The target is a glyoxalase from a Phycisphaerae bacterium: MSTEANIEAGSEFLIVGVIETSIYVDDMKRSVDFYREILGFSLADAESGRRLTAMWAGPRQVLLICLRGGSVKPIEIRGGRIPPHDGRGPLHVCFGVPEESRESWRKRLAMKDIPLTGEVDWSTGGWSLYFDDPDGHVIELKSSDWSGRPI

The starting binder is a nanobody, numbered sequentially along its chain: QVQLQESGGGLVQAGGSLRLSCAASGTTLIIRASGWYRQAPGKERELVASIRRFFPPKYADSVKGRFTISRDNAKNTVYLQMNSLKPEDTAVYYCAVRVRATTSPREYFDYWGQGTQVTVSS

Predicted structure:
Amino acid sequence: MSTEANIEAGSEFLIVGVIETSIYVDDMKRSVDFYREILGFSLADAESGRRLTAMWAGPRQVLLICLRGGSVKPIEIRGGRIPPHDGRGPLHVCFGVPEESRESWRKRLAMKDIPLTGEVDWSTGGWSLYFDDPDGHVIELKSSDWSGRPI
Amino acid sequence: QVQLQESGGGLVQAGGSLRLSCAASGTTLIIRASGWYRQAPGKERELVASIRRFFPPKYADSVKGRFTISRDNAKNTVYLQMNSLKPEDTAVYYCAVRVRATTSPREYFDYWGQGTQVTVSS
Repeated sequence: MSTEANIEAGSEFLIVGVIETSIYVDDMKRSVDFYREILGFSLADAESGRRLTAMWAGPRQVLLICLRGGSVKPIEIRGGRIPPHDGRGPLHVCFGVPEESRESWRKRLAMKDIPLTGEVDWSTGGWSLYFDDPDGHVIELKSSDWSGRPI
Repeated sequence: QVQLQESGGGLVQAGGSLRLSCAASGTTLIIRASGWYRQAPGKERELVASIRRFFPPKYADSVKGRFTISRDNAKNTVYLQMNSLKPEDTAVYYCAVRVRATTSPREYFDYWGQGTQVTVSS
């Protein structure tokens, strides 16, 4: 049950979680509209960027929507240098949702004309709903953590 | 209720172009999907192109690269730009729209236009 990790070891090299993840898209407006209207995400910045748009996917977590091919060169900023990155689909992102919201999400996706592409009841507990975003990225809504406990 | 008004058909030489238009009207008009079908004499109606919000357009293999479907949301109008036309493209072309939400994975349409003739001469 108890790990060998202690406060000192955890504090020295602590990772507190994933705070940002990126997807790569062909049409920024289409993707921003999708995540706002389907998942209820909001812009983390004052306005959407042409090359990059950050959207809140949780209280302290962002989904970074990147125009495909738009970040293939390093970017110099006042604080340093951002190395290049890019990606192709299908990529996969999972968002946690409350256990009791399963039917509400099914109804919302149907009313928004978003087909389910998968549905799972996990033997460890909880469920998942899968659907595609506009670029074919696999979006998962999951009601449980990896241990099967409700989010 | 939705009404569809098609236009832009006609006679054209092989290699030419035509642009079909389909204007939709109605009292509560939420168009979830639009498409173009065609039916040649003695053949079954086939999907040519379709478009829906958030997702890339779909095309029949026989027209891919030559035809482009698009929409103008302000006018509730869907278009089919047909380039490099061949005699095989000769058919009645039908506009179709879907207004109902659906749980079906298959694309289907609620309302259909009357059709417009496209004739491609050699």

All structures and binding outcomes described here are computed predictions, and none comes from an experiment.

## Variant 1

When Phe55Tyr and Ser104Thr are introduced into the starting binder, predicted binding improves. In CDR2, Tyr55 keeps the phenylalanine's contacts with target Ile114 and Pro134, adds Pro115 and Asp132, and hydrogen-bonds to the Asp132 backbone. Neighbouring binder Phe54 also gains target Ile114. Thr104 in CDR3 only grazes target Pro115, so the tyrosine hydroxyl is the likelier, though unproven, cause. Both replacements are carried forward.

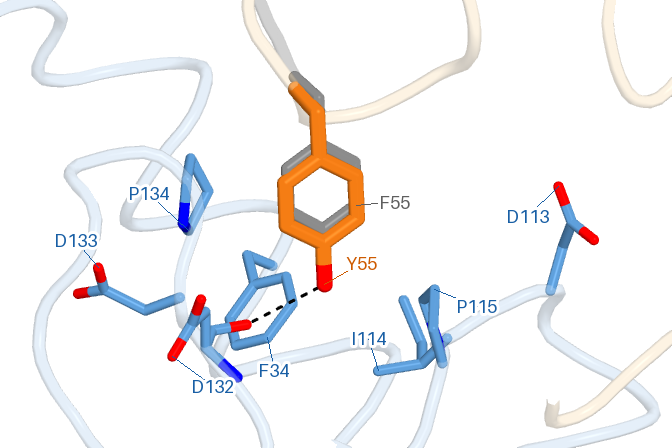
Phe55Tyr, old side chain gray and new orange, with target residues including Ile114, Asp132 and Pro134 in blue. Each close-up shows one of several predicted models, with close polar atoms joined by dashes; the text goes by what most predictions agree on, which may be fewer bonds.

## Variant 2

Versus the best design so far, the Arg32Ser, Phe54Ile, Thr103Leu variant is probably a far weaker binder. Beforehand, Phe54 lies against target Asp33, Phe34, Glu37, Ile38 and Ile114, binder Arg32 hydrogen-bonds to the target's Met111 backbone, and binder Thr103 meets target Ala110 and Leu116. The variant cannot be placed reliably, so its contacts are unknown.

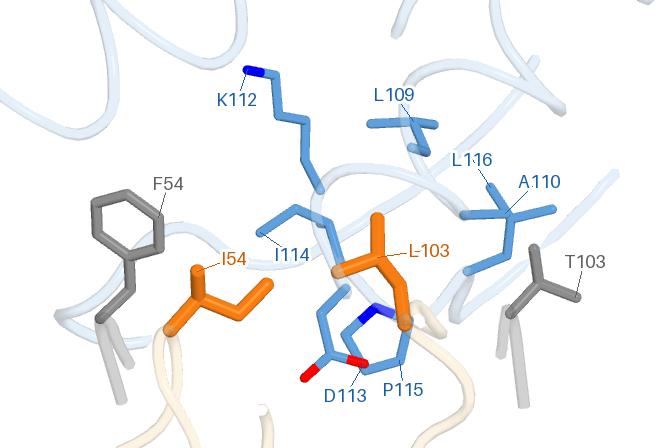
Phe54Ile and Thr103Leu, overlaid on the earlier pose, with target Ala110, Ile114 and Leu116.

## Variant 3

There is reason to expect that Arg53Gly with Phe54Ser makes binding much weaker. Glycine cannot reproduce the arginine's salt bridge to target Glu37, and a small, polar serine offers little to the helical surface that the ring covered. Either loss could explain why no dependable complex emerges.

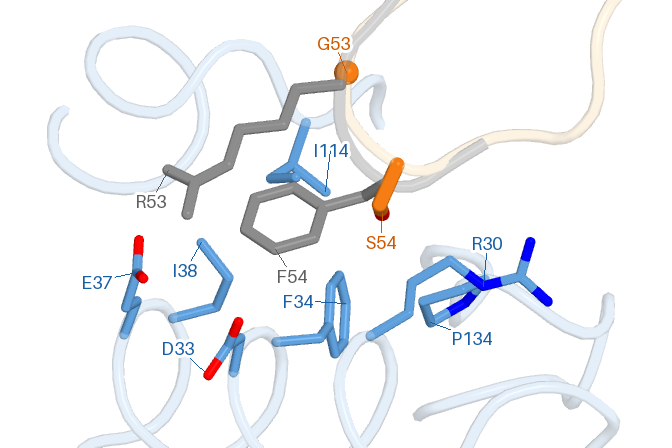
Phe54Ser and Arg53Gly, superposed on the earlier pose, with target Phe34, Glu37 and Ile38.

## Variant 4

When Phe54Leu and Tyr55Ile enter the best design so far, modelled binding is greatly weakened. Both side chains remain hydrophobic, but the flat rings are gone, as is the hydroxyl that reached target Asp132. The binder's placement becomes uncertain, suggesting that hydrophobicity alone is insufficient at this pair of positions.

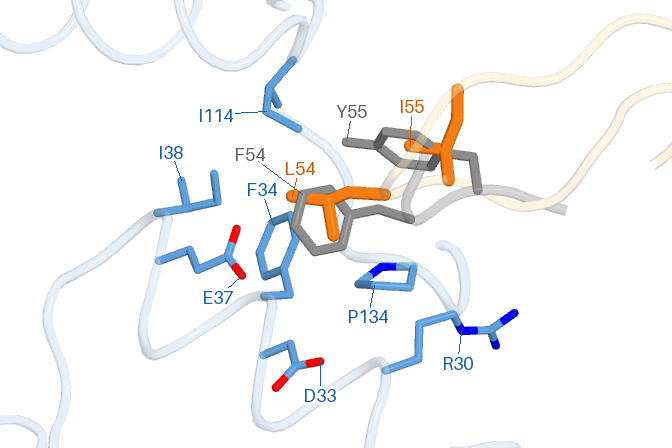
Phe54Leu and Tyr55Ile with target Phe34, Ile38, Ile114 and Pro134.

## Variant 5

The Ser34Thr, Ala101Ser variant probably binds about as well as the best design so far. Binder position 34 makes no lasting target contact in either form, and Ser101 skims target Ala110 and Met111 as the alanine did. Binder Pro105 settles against target Pro115 without evident benefit, and neither replacement is kept.

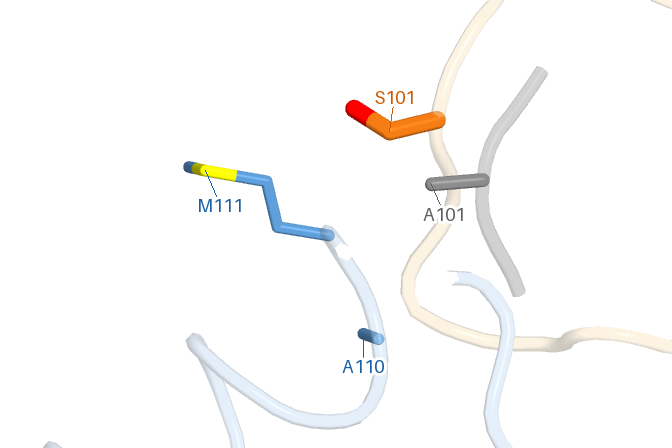
Ala101Ser beside target Ala110 and Met111.

## Variant 6

Arg53Asn with Tyr55Leu is expected to make binding much weaker. Asparagine is shorter than arginine and has no charge to pair with target Glu37, while a leucine side chain cannot hydrogen-bond to target Asp132. Losing both polar anchors is a plausible cause, although the modelled complex is too uncertain to confirm it.

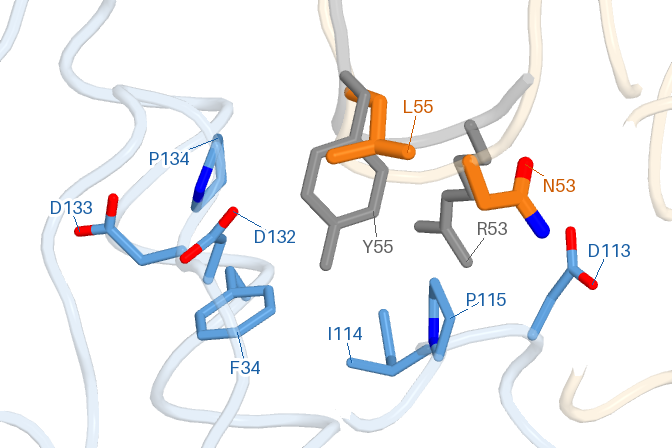
Tyr55Leu and Arg53Asn with target Ile114, Asp132 and Pro134.

## Variant 7

When Arg52Asn, Pro56Ala and Ala101Ile are introduced, predicted binding falls sharply. Binder Arg52 had formed a salt bridge with target Asp113 and rested on Pro115, whereas the other two residues made only glancing contact. The arginine is thus the obvious suspect, but with no trustworthy structure, a loosened CDR2 or crowding by the isoleucine remains possible.

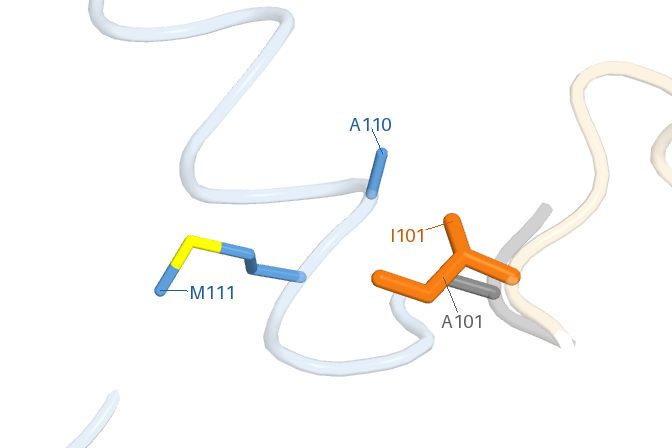
Ala101Ile, overlaid on the earlier pose, with target Ala110 and Met111.

## Variant 8

Versus the best design so far, the Phe54Tyr, Thr103Tyr variant is probably an equally good binder. Tyr54 retains most of the ring's contacts, losing target Asp33 but hydrogen-bonding to Glu37. Tyr103 still meets target Ala110 but lacks the backbone hydrogen bond to Leu116, and binder Tyr55 loses its packing against target Asp132. Gains and losses may cancel, and the replacements are not retained.

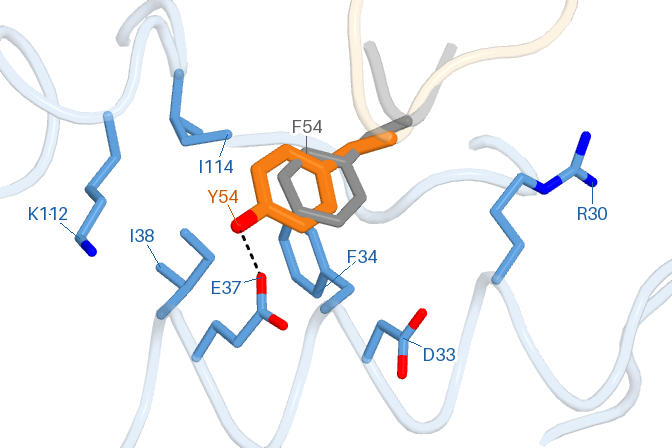
Phe54Tyr with target Asp33, Phe34, Glu37 and Ile38.

## Variant 9

There is reason to expect that Phe54Ile with Pro56Gly weakens binding severely. Branched isoleucine probably cannot spread across target Phe34, Ile38 and Ile114 as a ring does, and glycine frees a backbone that proline restrained. No convincing bound arrangement is found, and the two effects cannot be separated.

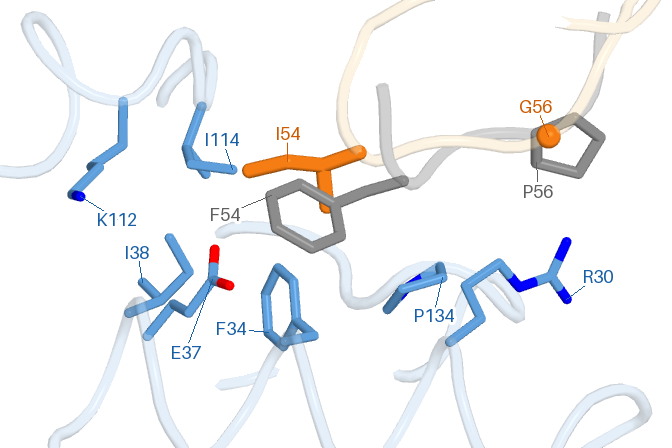
Phe54Ile and Pro56Gly with target Arg30, Phe34, Ile38 and Pro134.

## Variant 10

With Arg32Tyr and Thr102His in the best design so far, computed binding is weakened. In CDR1, Tyr32 trades the hydrogen bond to the target's Met111 backbone for contact with Lys112. Binder Thr102 had brushed target Ala110, Asp113 and Ile114, while histidine brushes only Ala110. Binder Ala101 gains packing against target Met111, but binder Tyr55 loses it against target Asp132. Either replacement could be responsible.

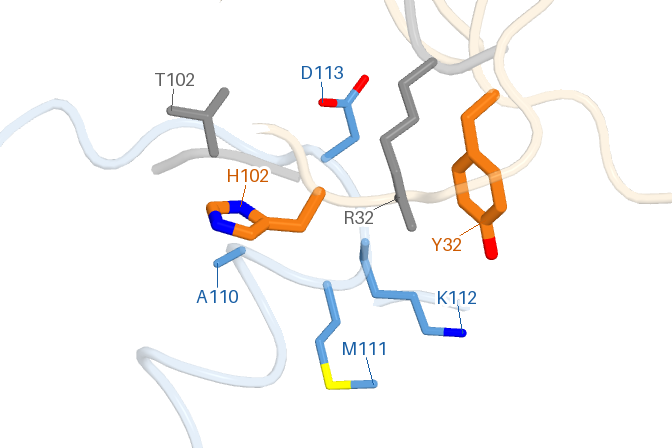
Arg32Tyr and Thr102His with target Ala110, Met111, Lys112 and Asp113.

## Variant 11

Against the best design so far, the Leu29Lys, Pro105Phe variant is probably the stronger binder. Where proline scarcely reached target Pro115 and Leu116, Phe105 lies against Pro115 and Thr117, although binder Thr103 loses its packing on target Ala110. Aromatic faces pair well with proline rings, and binder position 29 has no steady target contact, so Phe105 more plausibly supplies the gain. Both replacements are carried forward.

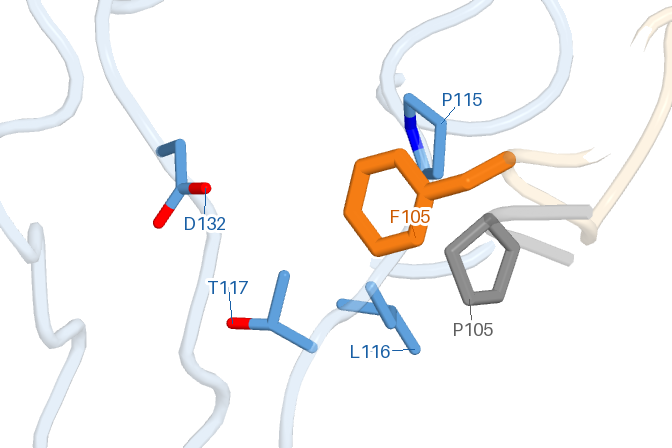
Pro105Phe with target Pro115, Leu116 and Thr117.

## Variant 12

Together, Arg32Tyr, Val99Thr and Ala101Pro are expected to make binding stronger. Tyr32 gives up the hydrogen bond to target Met111 but maintains contact with Asp113, and Thr99, like the valine, does not engage the target. Pro101 turns a marginal contact into packing against target Met111 and Asp113, and may also stiffen CDR3. Since Arg32Tyr also appears in the weaker variant 10, the proline is the more attractive explanation. All three are kept.

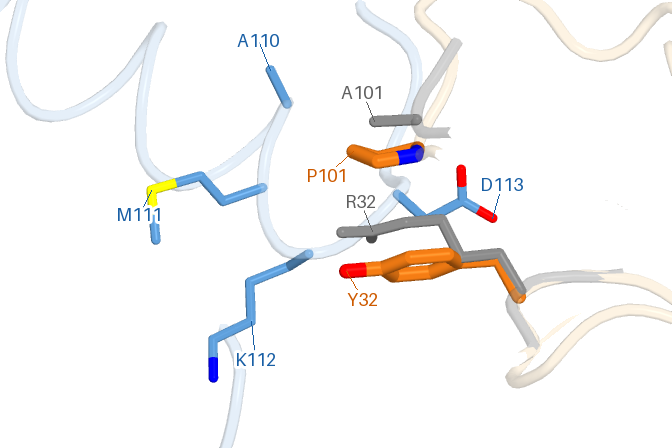
Arg32Tyr and Ala101Pro with target Met111, Lys112 and Asp113.

## Variant 13

When Arg53Lys and Phe105Val are introduced, predicted binding is weakened. Lysine preserves the salt bridge to target Glu37, and valine still touches target Pro115, though binder Pro101 loses target Met111. The contacts explain little here, but valine may cover the target's proline less fully than a ring.

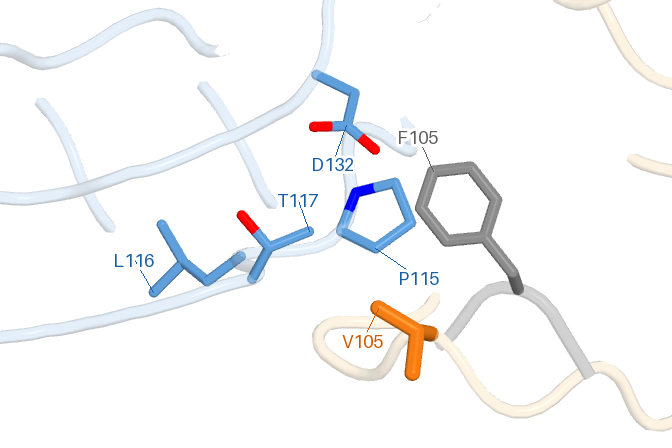
Phe105Val with target Pro115, Leu116 and Thr117.

## Variant 14

Versus the best design so far, the Phe54Thr, Thr102Tyr, Phe105Leu variant is probably much the weaker binder. It removes the rings facing target Phe34 and Pro115, and adds bulk where binder Thr102 makes a backbone hydrogen bond to target Asp113. Any of these could matter, as its position on the target is unresolved.

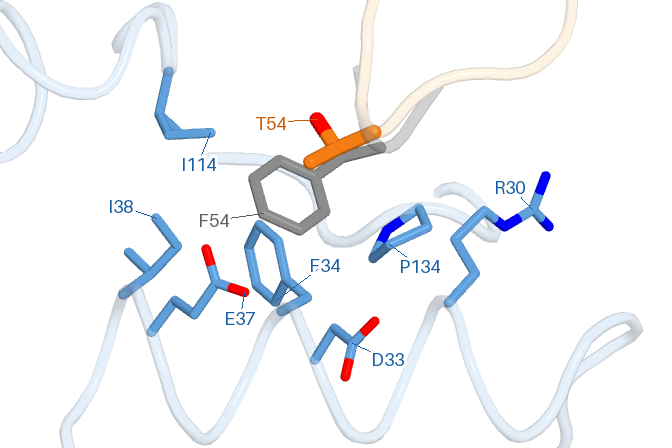
Phe54Thr, superposed on the earlier pose, with target Phe34, Glu37, Ile38 and Ile114.

## Variant 15

There is reason to expect that Thr28Asp with Arg53Lys makes binding neither stronger nor weaker. Binder position 28 forms no persistent target contact, and Lys53 again pairs with target Glu37. Either positive side chain apparently serves, which points to Phe105Val as the liability in variant 13. Neither replacement is adopted.

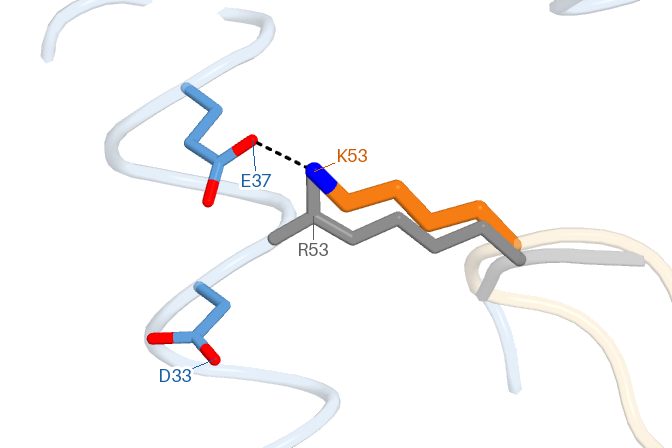
Arg53Lys with target Asp33 and Glu37.

## Variant 16

When Tyr55His and Thr102Ser enter the best design so far, modelled binding drops steeply. Ser102 preserves the backbone hydrogen bond to target Asp113. His55, however, loses the bond to target Asp132 and the close fit against Ile114 and Pro134, suggesting that the smaller ring cannot span this site. Binder Pro101 also loses target Met111, and new contacts from binder Phe54 to target Pro134 and binder Phe105 to target Thr117 do not compensate.

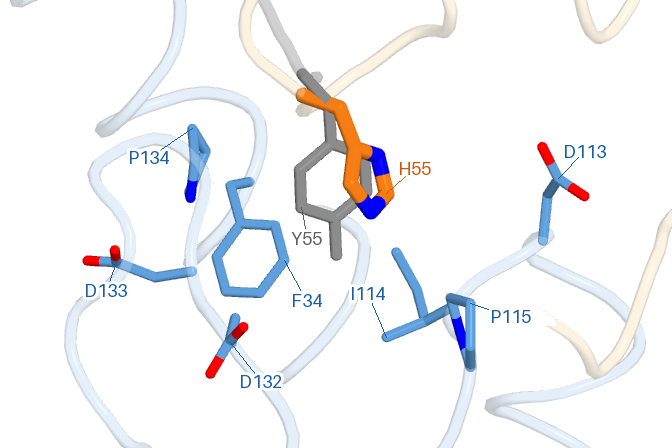
Tyr55His with target Ile114, Pro115, Asp132 and Pro134.

## Variant 17

The Phe54Tyr, Tyr55Lys variant probably binds far more weakly than the best design so far. Tyr54 hydrogen-bonds to target Glu37 as in variant 8, where it is tolerated, so suspicion falls on Lys55. This flexible chain merely grazes target Asp132 and its surroundings, without the tyrosine's packing or hydrogen bond. Gains elsewhere, including a salt bridge from binder Arg53 to target Asp33, do not rescue it.

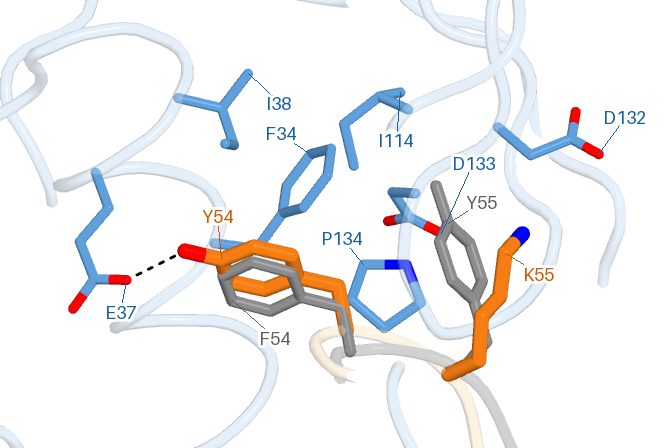
Phe54Tyr and Tyr55Lys with target Glu37, Ile114, Asp132 and Pro134.

## What the target asks of a binder

The best design overall is variant 12, which carries Leu29Lys, Arg32Tyr, Phe55Tyr, Val99Thr, Ala101Pro, Ser104Thr and Pro105Phe. It is predicted to bind far better than the starting nanobody, with moderate confidence in the modelled interface.

Its sequence is: QVQLQESGGGLVQAGGSLRLSCAASGTTKIIYASGWYRQAPGKERELVASIRRFYPPKYADSVKGRFTISRDNAKNTVYLQMNSLKPEDTAVYYCAVRTRPTTTFREYFDYWGQGTQVTVSS

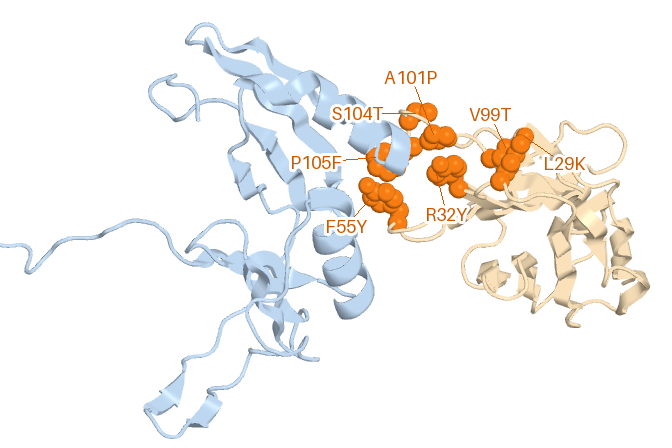
The final complex, target pale blue and binder pale orange, with side chains that differ from the start as orange spheres.

The predictions favor two adjacent aromatic residues in CDR2. Binder position 54 takes phenylalanine, or apparently tyrosine, against target Phe34, Glu37, Ile38 and Ile114. Position 55 does best with tyrosine, whose ring meets target Ile114 and Pro134 while it hydrogen-bonds to the Asp132 backbone. Positive charges complement the nearby acids: binder Arg52 and Arg98 pair with target Asp113, and arginine or lysine at 53 pairs with target Glu37. Arg98 is never varied, so its role rests on the structure alone.

In CDR3, the predictions favor phenylalanine at 105 over target Pro115 and proline at 101 against target Met111 and Asp113, although each arrives with other replacements. They argue against non-aromatic residues at 54, against aliphatic residues, histidine or lysine at 55, and against removing the charge at 52 or 53. More tentatively, they discourage a smaller side chain at 105 or a bulky one at 102.